# Designing a minibinder for an archaeal CapF domain protein

The target is an archaeal protein containing the C-terminal domain of the capsular polysaccharide assembling protein CapF.

Target sequence: MMYKKLSRKKHIREDGWLSELVSMNYDDEPFNCVHSYLVSIEADKTRAKHYHNKKEEWLCICSGKIELILEDITTNKRKTLILNSNSENYDIIYIPPGVAHAVKNISGNKASAVIFSKPPEDTDDTFGYEF

Starting binder sequence: NLSFEEFKKTDLYDIVRKKTSNLVNHFRGKLTVKELEVEFLEAMREYFAGNGLTEKEFQDYKELMKKAQVELAKKYLEEYKNGKGRLTESDYYI

Computed backbone of the complex, before any changes:
Amino acid sequence: MMYKKLSRKKHIREDGWLSELVSMNYDDEPFNCVHSYLVSIEADKTRAKHYHNKKEEWLCICSGKIELILEDITTNKRKTLILNSNSENYDIIYIPPGVAHAVKNISGNKASAVIFSKPPEDTDDTFGYEF
Amino acid sequence: NLSFEEFKKTDLYDIVRKKTSNLVNHFRGKLTVKELEVEFLEAMREYFAGNGLTEKEFQDYKELMKKAQVELAKKYLEEYKNGKGRLTESDYYI
């Protein structure tokens, strides 16, 4: 398994939109995270380019459009996903251990996301990866 | 029968290069070239198996892959010692 899509209803109105992220409305046991952070990505920049042996991550786009590149570190099989905050649908992307990932902003403006994670110790669990 | 220079132009050479670079990073520059070769051969066996390539195909390329890995490992270990490829604290996040 290289990733999992966790679909959320996107409630669109004249004044904006919302989607629930961590909620028992979608899962009897919501994804159990002890760490979260915001990231901003400048136009045409790429972030991450790494993998973890233990860390699980849930990627939640907030604004812009990003290209998420995933690669199995054993087989080098690759998958590319497009996440667009202006889409009618909203998907959270779960990224398991052993899958290298890179996030490229393709929107022409700043993009942003919230990442939830379920950590082992971060300092020894992140490995740079050449795609 | 490929020459080593012809092998370096193949798609498989690019996989060898990526595997070698990523193993230097995985072990944080702490393994010798000889120790990296052990890890590299196991990684390449897993790569072949995971991509439907046979044991015969692995054996046919083994010596070319080993020669390439030794050359690349020396380069990447030296680069790692000089700070290239090392992570900073901000690199632990997306």

All structures and effects described here are predictions from a structural model, plausible but untested by experiment.

## Trial 1

R17→N + H26→W + S90→T is predicted to be severely damaging. In the starting binder, R17 forms a salt bridge with target E130, while H26 hydrogen-bonds to target Y51 and rests against F127. Asparagine lacks the charge and tryptophan is much bulkier, but the variant cannot be placed reliably, so the cause remains open.

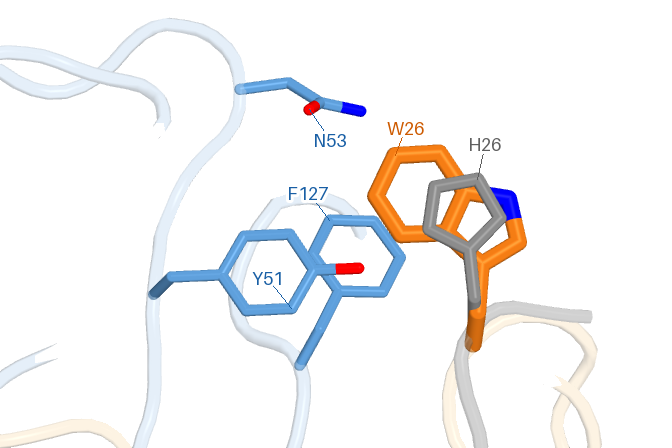
H26→W near target Y51, N53 and F127, with the old side chain gray, the new one orange and target residues blue. In every panel, a dashed line is a polar contact in that particular model; the text counts only contacts that most of the models share.

## Trial 2

With R17→Y + Y47→E, predicted affinity decreases sharply. The binder gives up both the charge that pairs with target E130 and the ring that lies against target T75 and N76. Either loss could matter, and again no dependable binding arrangement emerges.

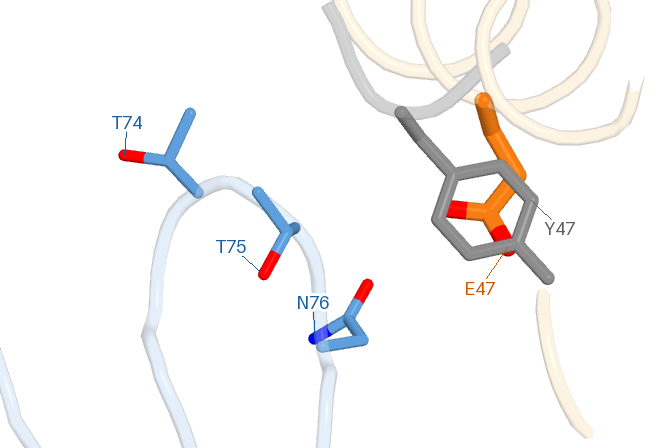
Y47→E beside target T74, T75 and N76.

## Trial 3

E46→K is predicted to stabilize the complex. In the binder's third helix, the glutamate only grazes target T74, whereas lysine settles against it, probably helped by its longer hydrocarbon stem. This variant becomes the best design so far.

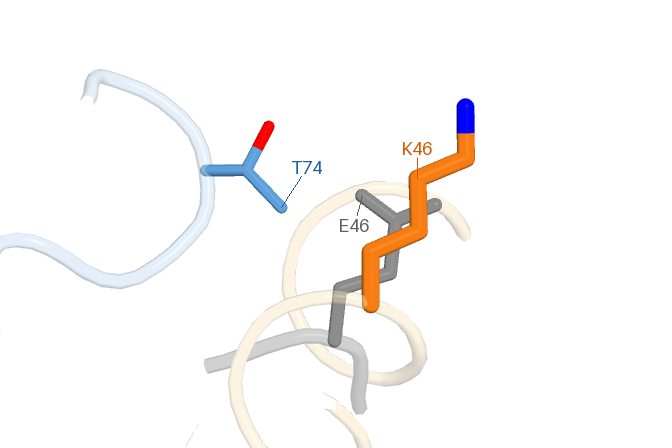
E46→K next to target T74.

## Trial 4

The calculation favors N1→M + S21→N + E89→R. Binder N21 hydrogen-bonds to target E130 just as serine did, and positions 1 and 89 make no lasting contact before or after. Binder Y93 picks up a contact with target H35 that the starting design also had. These small differences do not readily explain the gain, but all three mutations are carried forward.

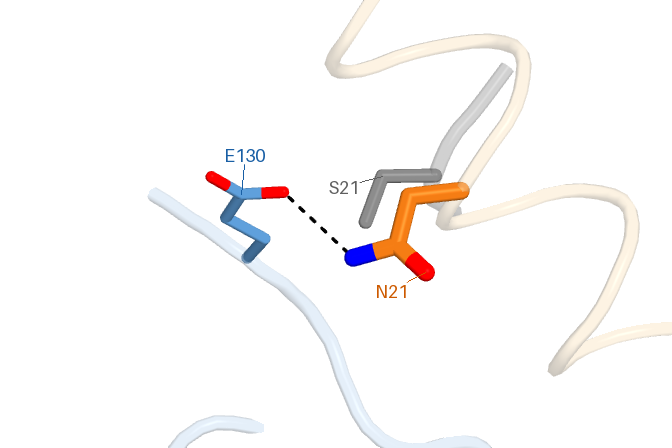
S21→N next to target E130.

## Trial 5

R17→V + N25→D + Y47→E is predicted to destabilize the complex greatly. Like trial 2, it removes the binder's R17 charge and Y47 ring, and it also puts an acid where N25 skimmed target G128. The modelled placement is too uncertain to show new contacts or separate these effects.

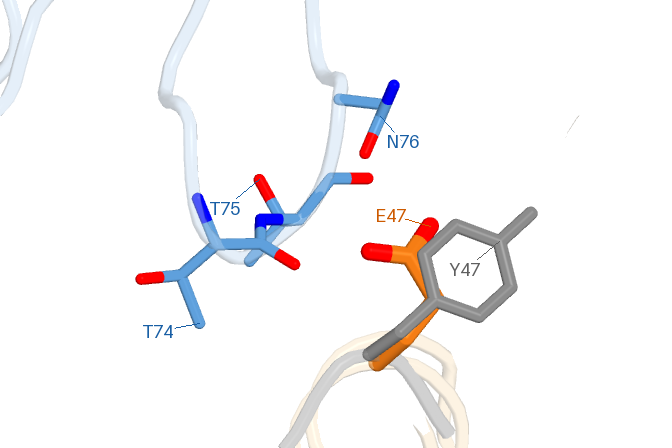
Y47→E near target T74, T75 and N76, with the variant laid onto the earlier design's pose.

## Trial 6

I15→M is predicted to be tolerated, with essentially no change. Both hydrophobic side chains lean on target N76, and an added contact between binder K18 and target Y129 brings no evident benefit. The best design so far keeps I15.

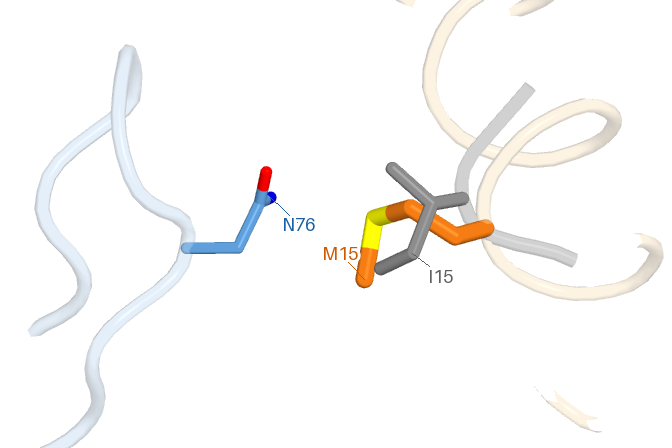
I15→M beside target N76.

## Trial 7

Predicted affinity decreases with K19→R + N22→H. Binder R19 preserves the hydrogen bonds to target N76 and the backbone of I73 and T74, and H22 preserves the one to the E130 backbone. Their neighbors suffer, however: binder K18 loses its salt bridge with target E71 and its contact with F131, and binder N21 loses its bond to E130. The larger side chains may disturb the fit of this second helix.

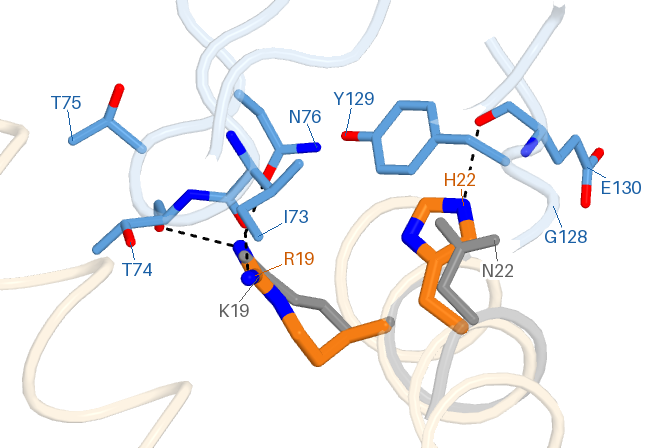
K19→R + N22→H near target I73 to N76 and G128 to E130.

## Trial 8

G50→A is disfavored by the calculation. The binder's glycine hydrogen-bonds through its backbone to target K77, while alanine loses that bond and touches T75 instead. Even a methyl group seems enough to hinder the backbone's close approach.

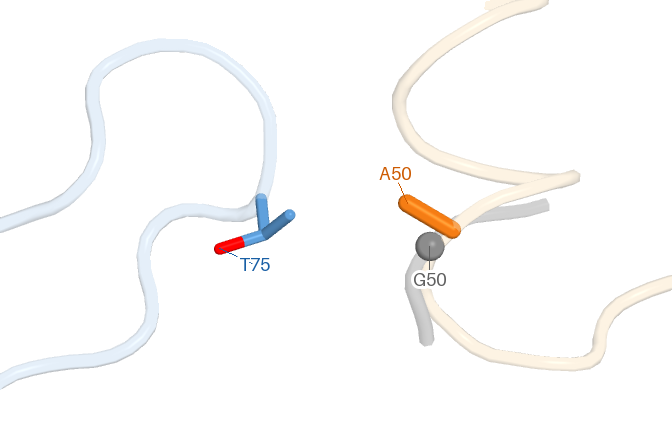
G50→A beside target T75.

## Trial 9

Y47→F leaves predicted affinity about the same. Phenylalanine covers target T75 and N76 as tyrosine does, suggesting that the ring does the work and the hydroxyl is dispensable. Y47 is retained.

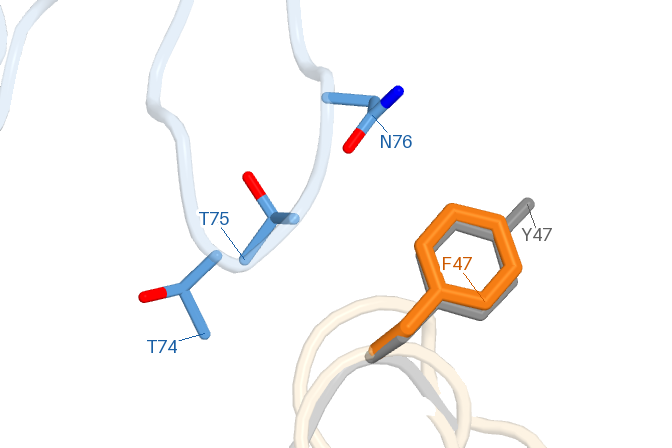
Y47→F beside target T74, T75 and N76.

## Trial 10

K18→R + Y92→K is predicted to be advantageous. Binder R18 keeps the salt bridge with target E71 and the contact with F131, and adds a hydrogen bond to the E130 backbone, despite remaining near the positive target R78. In the binder's tail, K92 touches target T123 and T126 as tyrosine did, but also hydrogen-bonds to the T123 backbone and, through its own backbone, to T126. Binder S90 gains a backbone bond to target R47.

The added hydrogen bonds plausibly explain the gain, although neither mutation can be credited alone. Both enter the best design so far.

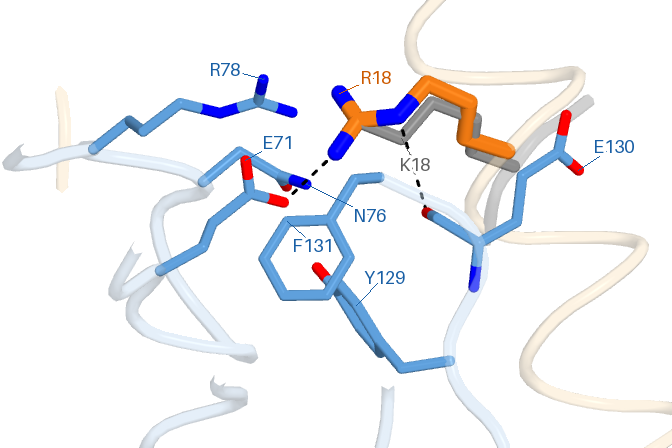
K18→R among target E71, R78, E130 and F131.

## Trial 11

K19→P + H26→K + K92→N is strongly disfavored by the calculation. Proline, a poor fit for a helix, loses binder K19's bonds to target I73, T74 and N76. Binder K26 only brushes target Y51 and F127, while N92 stays against T123 and T126 and bonds to T126 and K55. Binder N25 gains contact with target G128, but I15 loses N76, and Y47 and N51 both lose T75. This pattern suggests that the hold on the target's 73–76 turn has loosened.

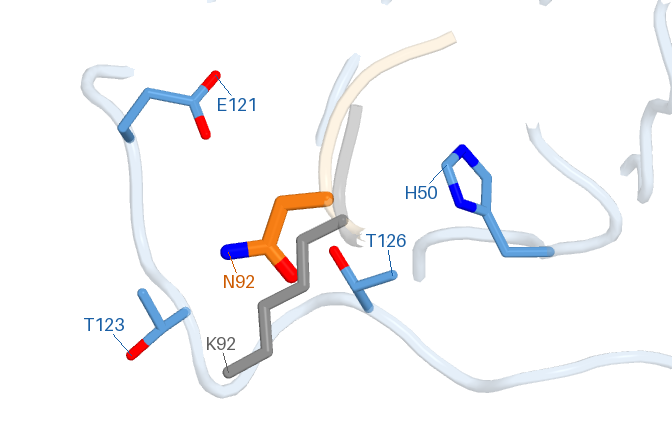
K92→N near target H50, E121, T123 and T126.

## Trial 12

A large drop in predicted affinity follows R18→K + K19→E + I94→V. Binder K18 still pairs with target E71 but lacks the bond to the E130 backbone. E19 loses the lysine's hydrogen bonds, as expected of a carboxylate, which cannot donate to backbone carbonyls. The smaller V94 keeps its backbone bonds to target Y37 and R47 and still meets V103 and I115, but no longer reaches A48, E57 or H101. All three changes may contribute.

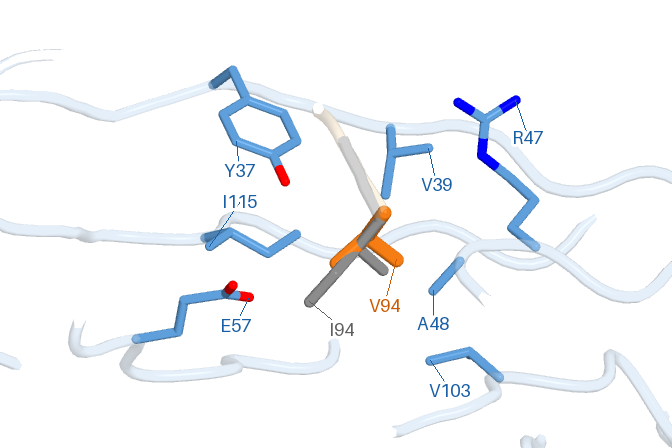
I94→V among target Y37, R47, A48, E57, V103 and I115.

## Trial 13

R17→T alone is predicted to be damaging. Short and neutral, threonine cannot replace the salt bridge with target E130, and binder N21 loses its bond to that glutamate too. This isolates a contribution from R17, whose removal probably accounts for part of the losses in trials 1, 2 and 5.

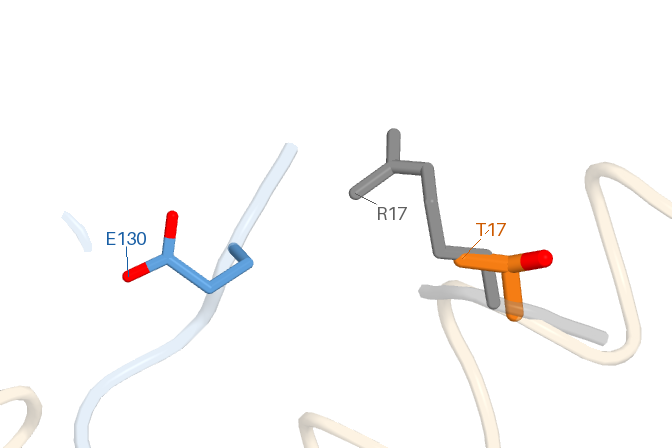
R17→T near target E130.

## Trial 14

R18→K + G50→D is predicted to destabilize the complex severely. Binder K18 now bonds to the backbone of target F131 instead of E130 and has no salt bridge with E71. D50 loses the backbone bond to target K77, as alanine did, again suggesting little room for a side chain. Binder I15 and H26 also lose contact with target N76 and F127, respectively.

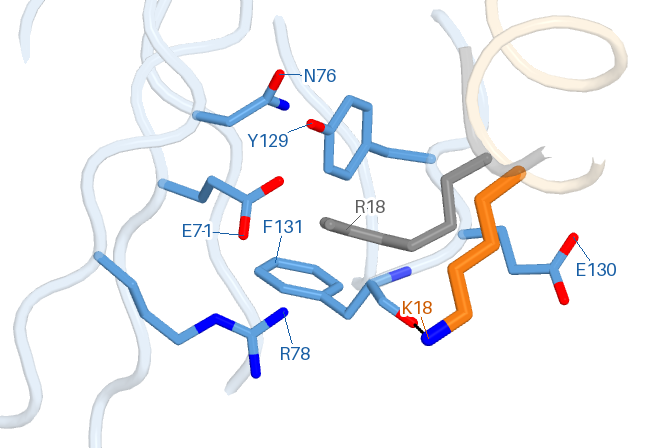
R18→K among target E71, R78, E130 and F131.

## Trial 15

The calculation disfavors N22→D + Y93→E. Binder D22 gains a hydrogen bond to target Y51 but forfeits the one to the E130 backbone. Binder Y93 lay against target H35 and Y37 and bonded to E121, whereas glutamate, possibly repelled by E121, holds none of them. Binder R18 also parts from target F131, and L87 from T126 and F127.

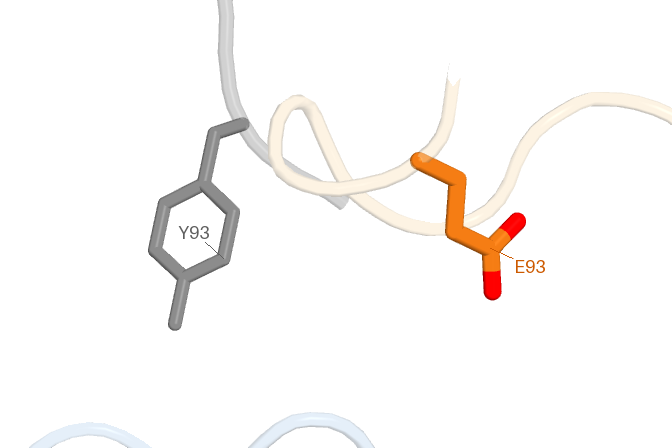
Y93→E, with the old binder laid onto the new pose and no target residue close enough to be drawn.

## Trial 16

R17→M + L87→V + Y93→F lowers predicted affinity. Methionine is long but uncharged, and both binder positions 17 and 21 lose target E130. V87 still touches target T126 but falls short of F127 and G128. F93 keeps the ring contacts with target H35 and Y37 but has no hydroxyl for E121, and binder S90 loses its bond to target R47. Since losing R17 alone is costly, the share of the other mutations is uncertain.

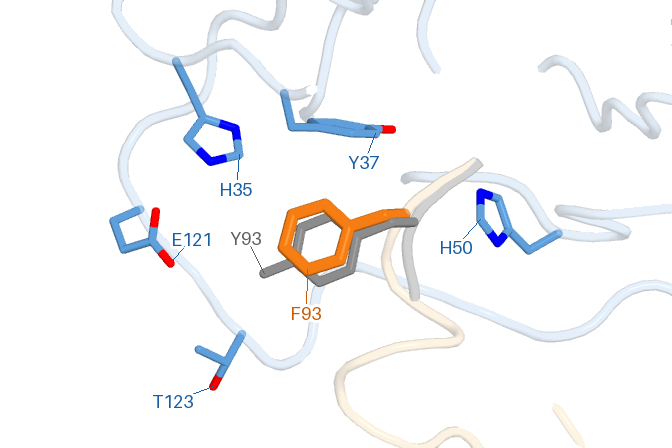
Y93→F near target H35, Y37 and E121.

## Trial 17

S90→Y is predicted to be neutral. The binder's serine bonds to target R47 through its backbone, while tyrosine both bonds to that arginine and lies along it. The extra contact yields no clear gain, so S90 stays.

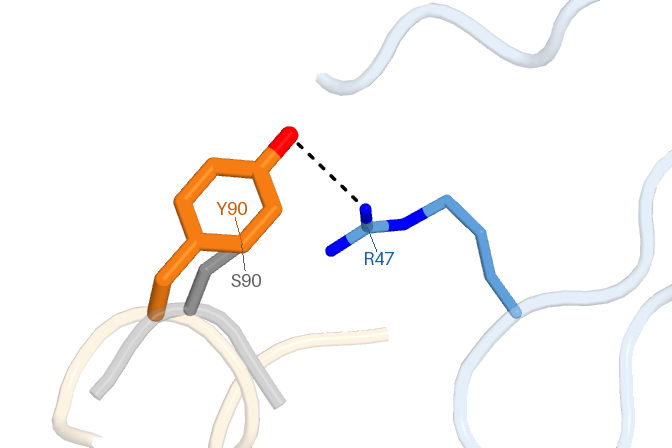
S90→Y beside target R47.

## The final design

The best design overall comes from trial 10 and carries N1→M + K18→R + S21→N + E46→K + E89→R + Y92→K. The calculation favors it strongly over the starting binder and models its interface with confidence.

Final binder sequence: MLSFEEFKKTDLYDIVRRKTNNLVNHFRGKLTVKELEVEFLEAMRKYFAGNGLTEKEFQDYKELMKKAQVELAKKYLEEYKNGKGRLTRSDKYI

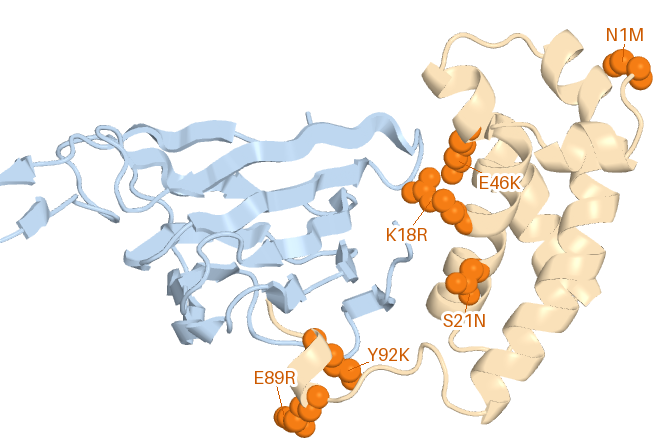
The final complex, with the target pale blue, the binder pale orange and side chains that differ from the start as orange spheres.

## What the target wants from a binder

On the binder's second helix, the predictions favor positive charges and hydrogen-bond donors: R17 for target E130, R18 for E71 and the E130 backbone, and K19 for the 73–76 turn. Binder N21 and N22 add bonds to target E130, while H26 and the following loop's R28 flank target F127.

On the third helix, they favor lysine at 46 against target T74 and glycine at 50 for a close backbone approach to K77. Either tyrosine or phenylalanine serves at 47.

In the tail, the favored design has binder L87 against target F127, K92 bonding to T123 and T126, and Y93 offering its ring to H35 and Y37 and its hydroxyl to E121. Binder I94 nestles against target A48, V103 and I115. Support for these tail residues comes only from combined mutations.

The clearest things to avoid are losing the arginine at binder position 17 and adding a side chain at 50. Proline or an acid at 19, acids at 22, 47 or 93, and smaller side chains at 87 or 94 also appear only in disfavored variants, though none is tested alone.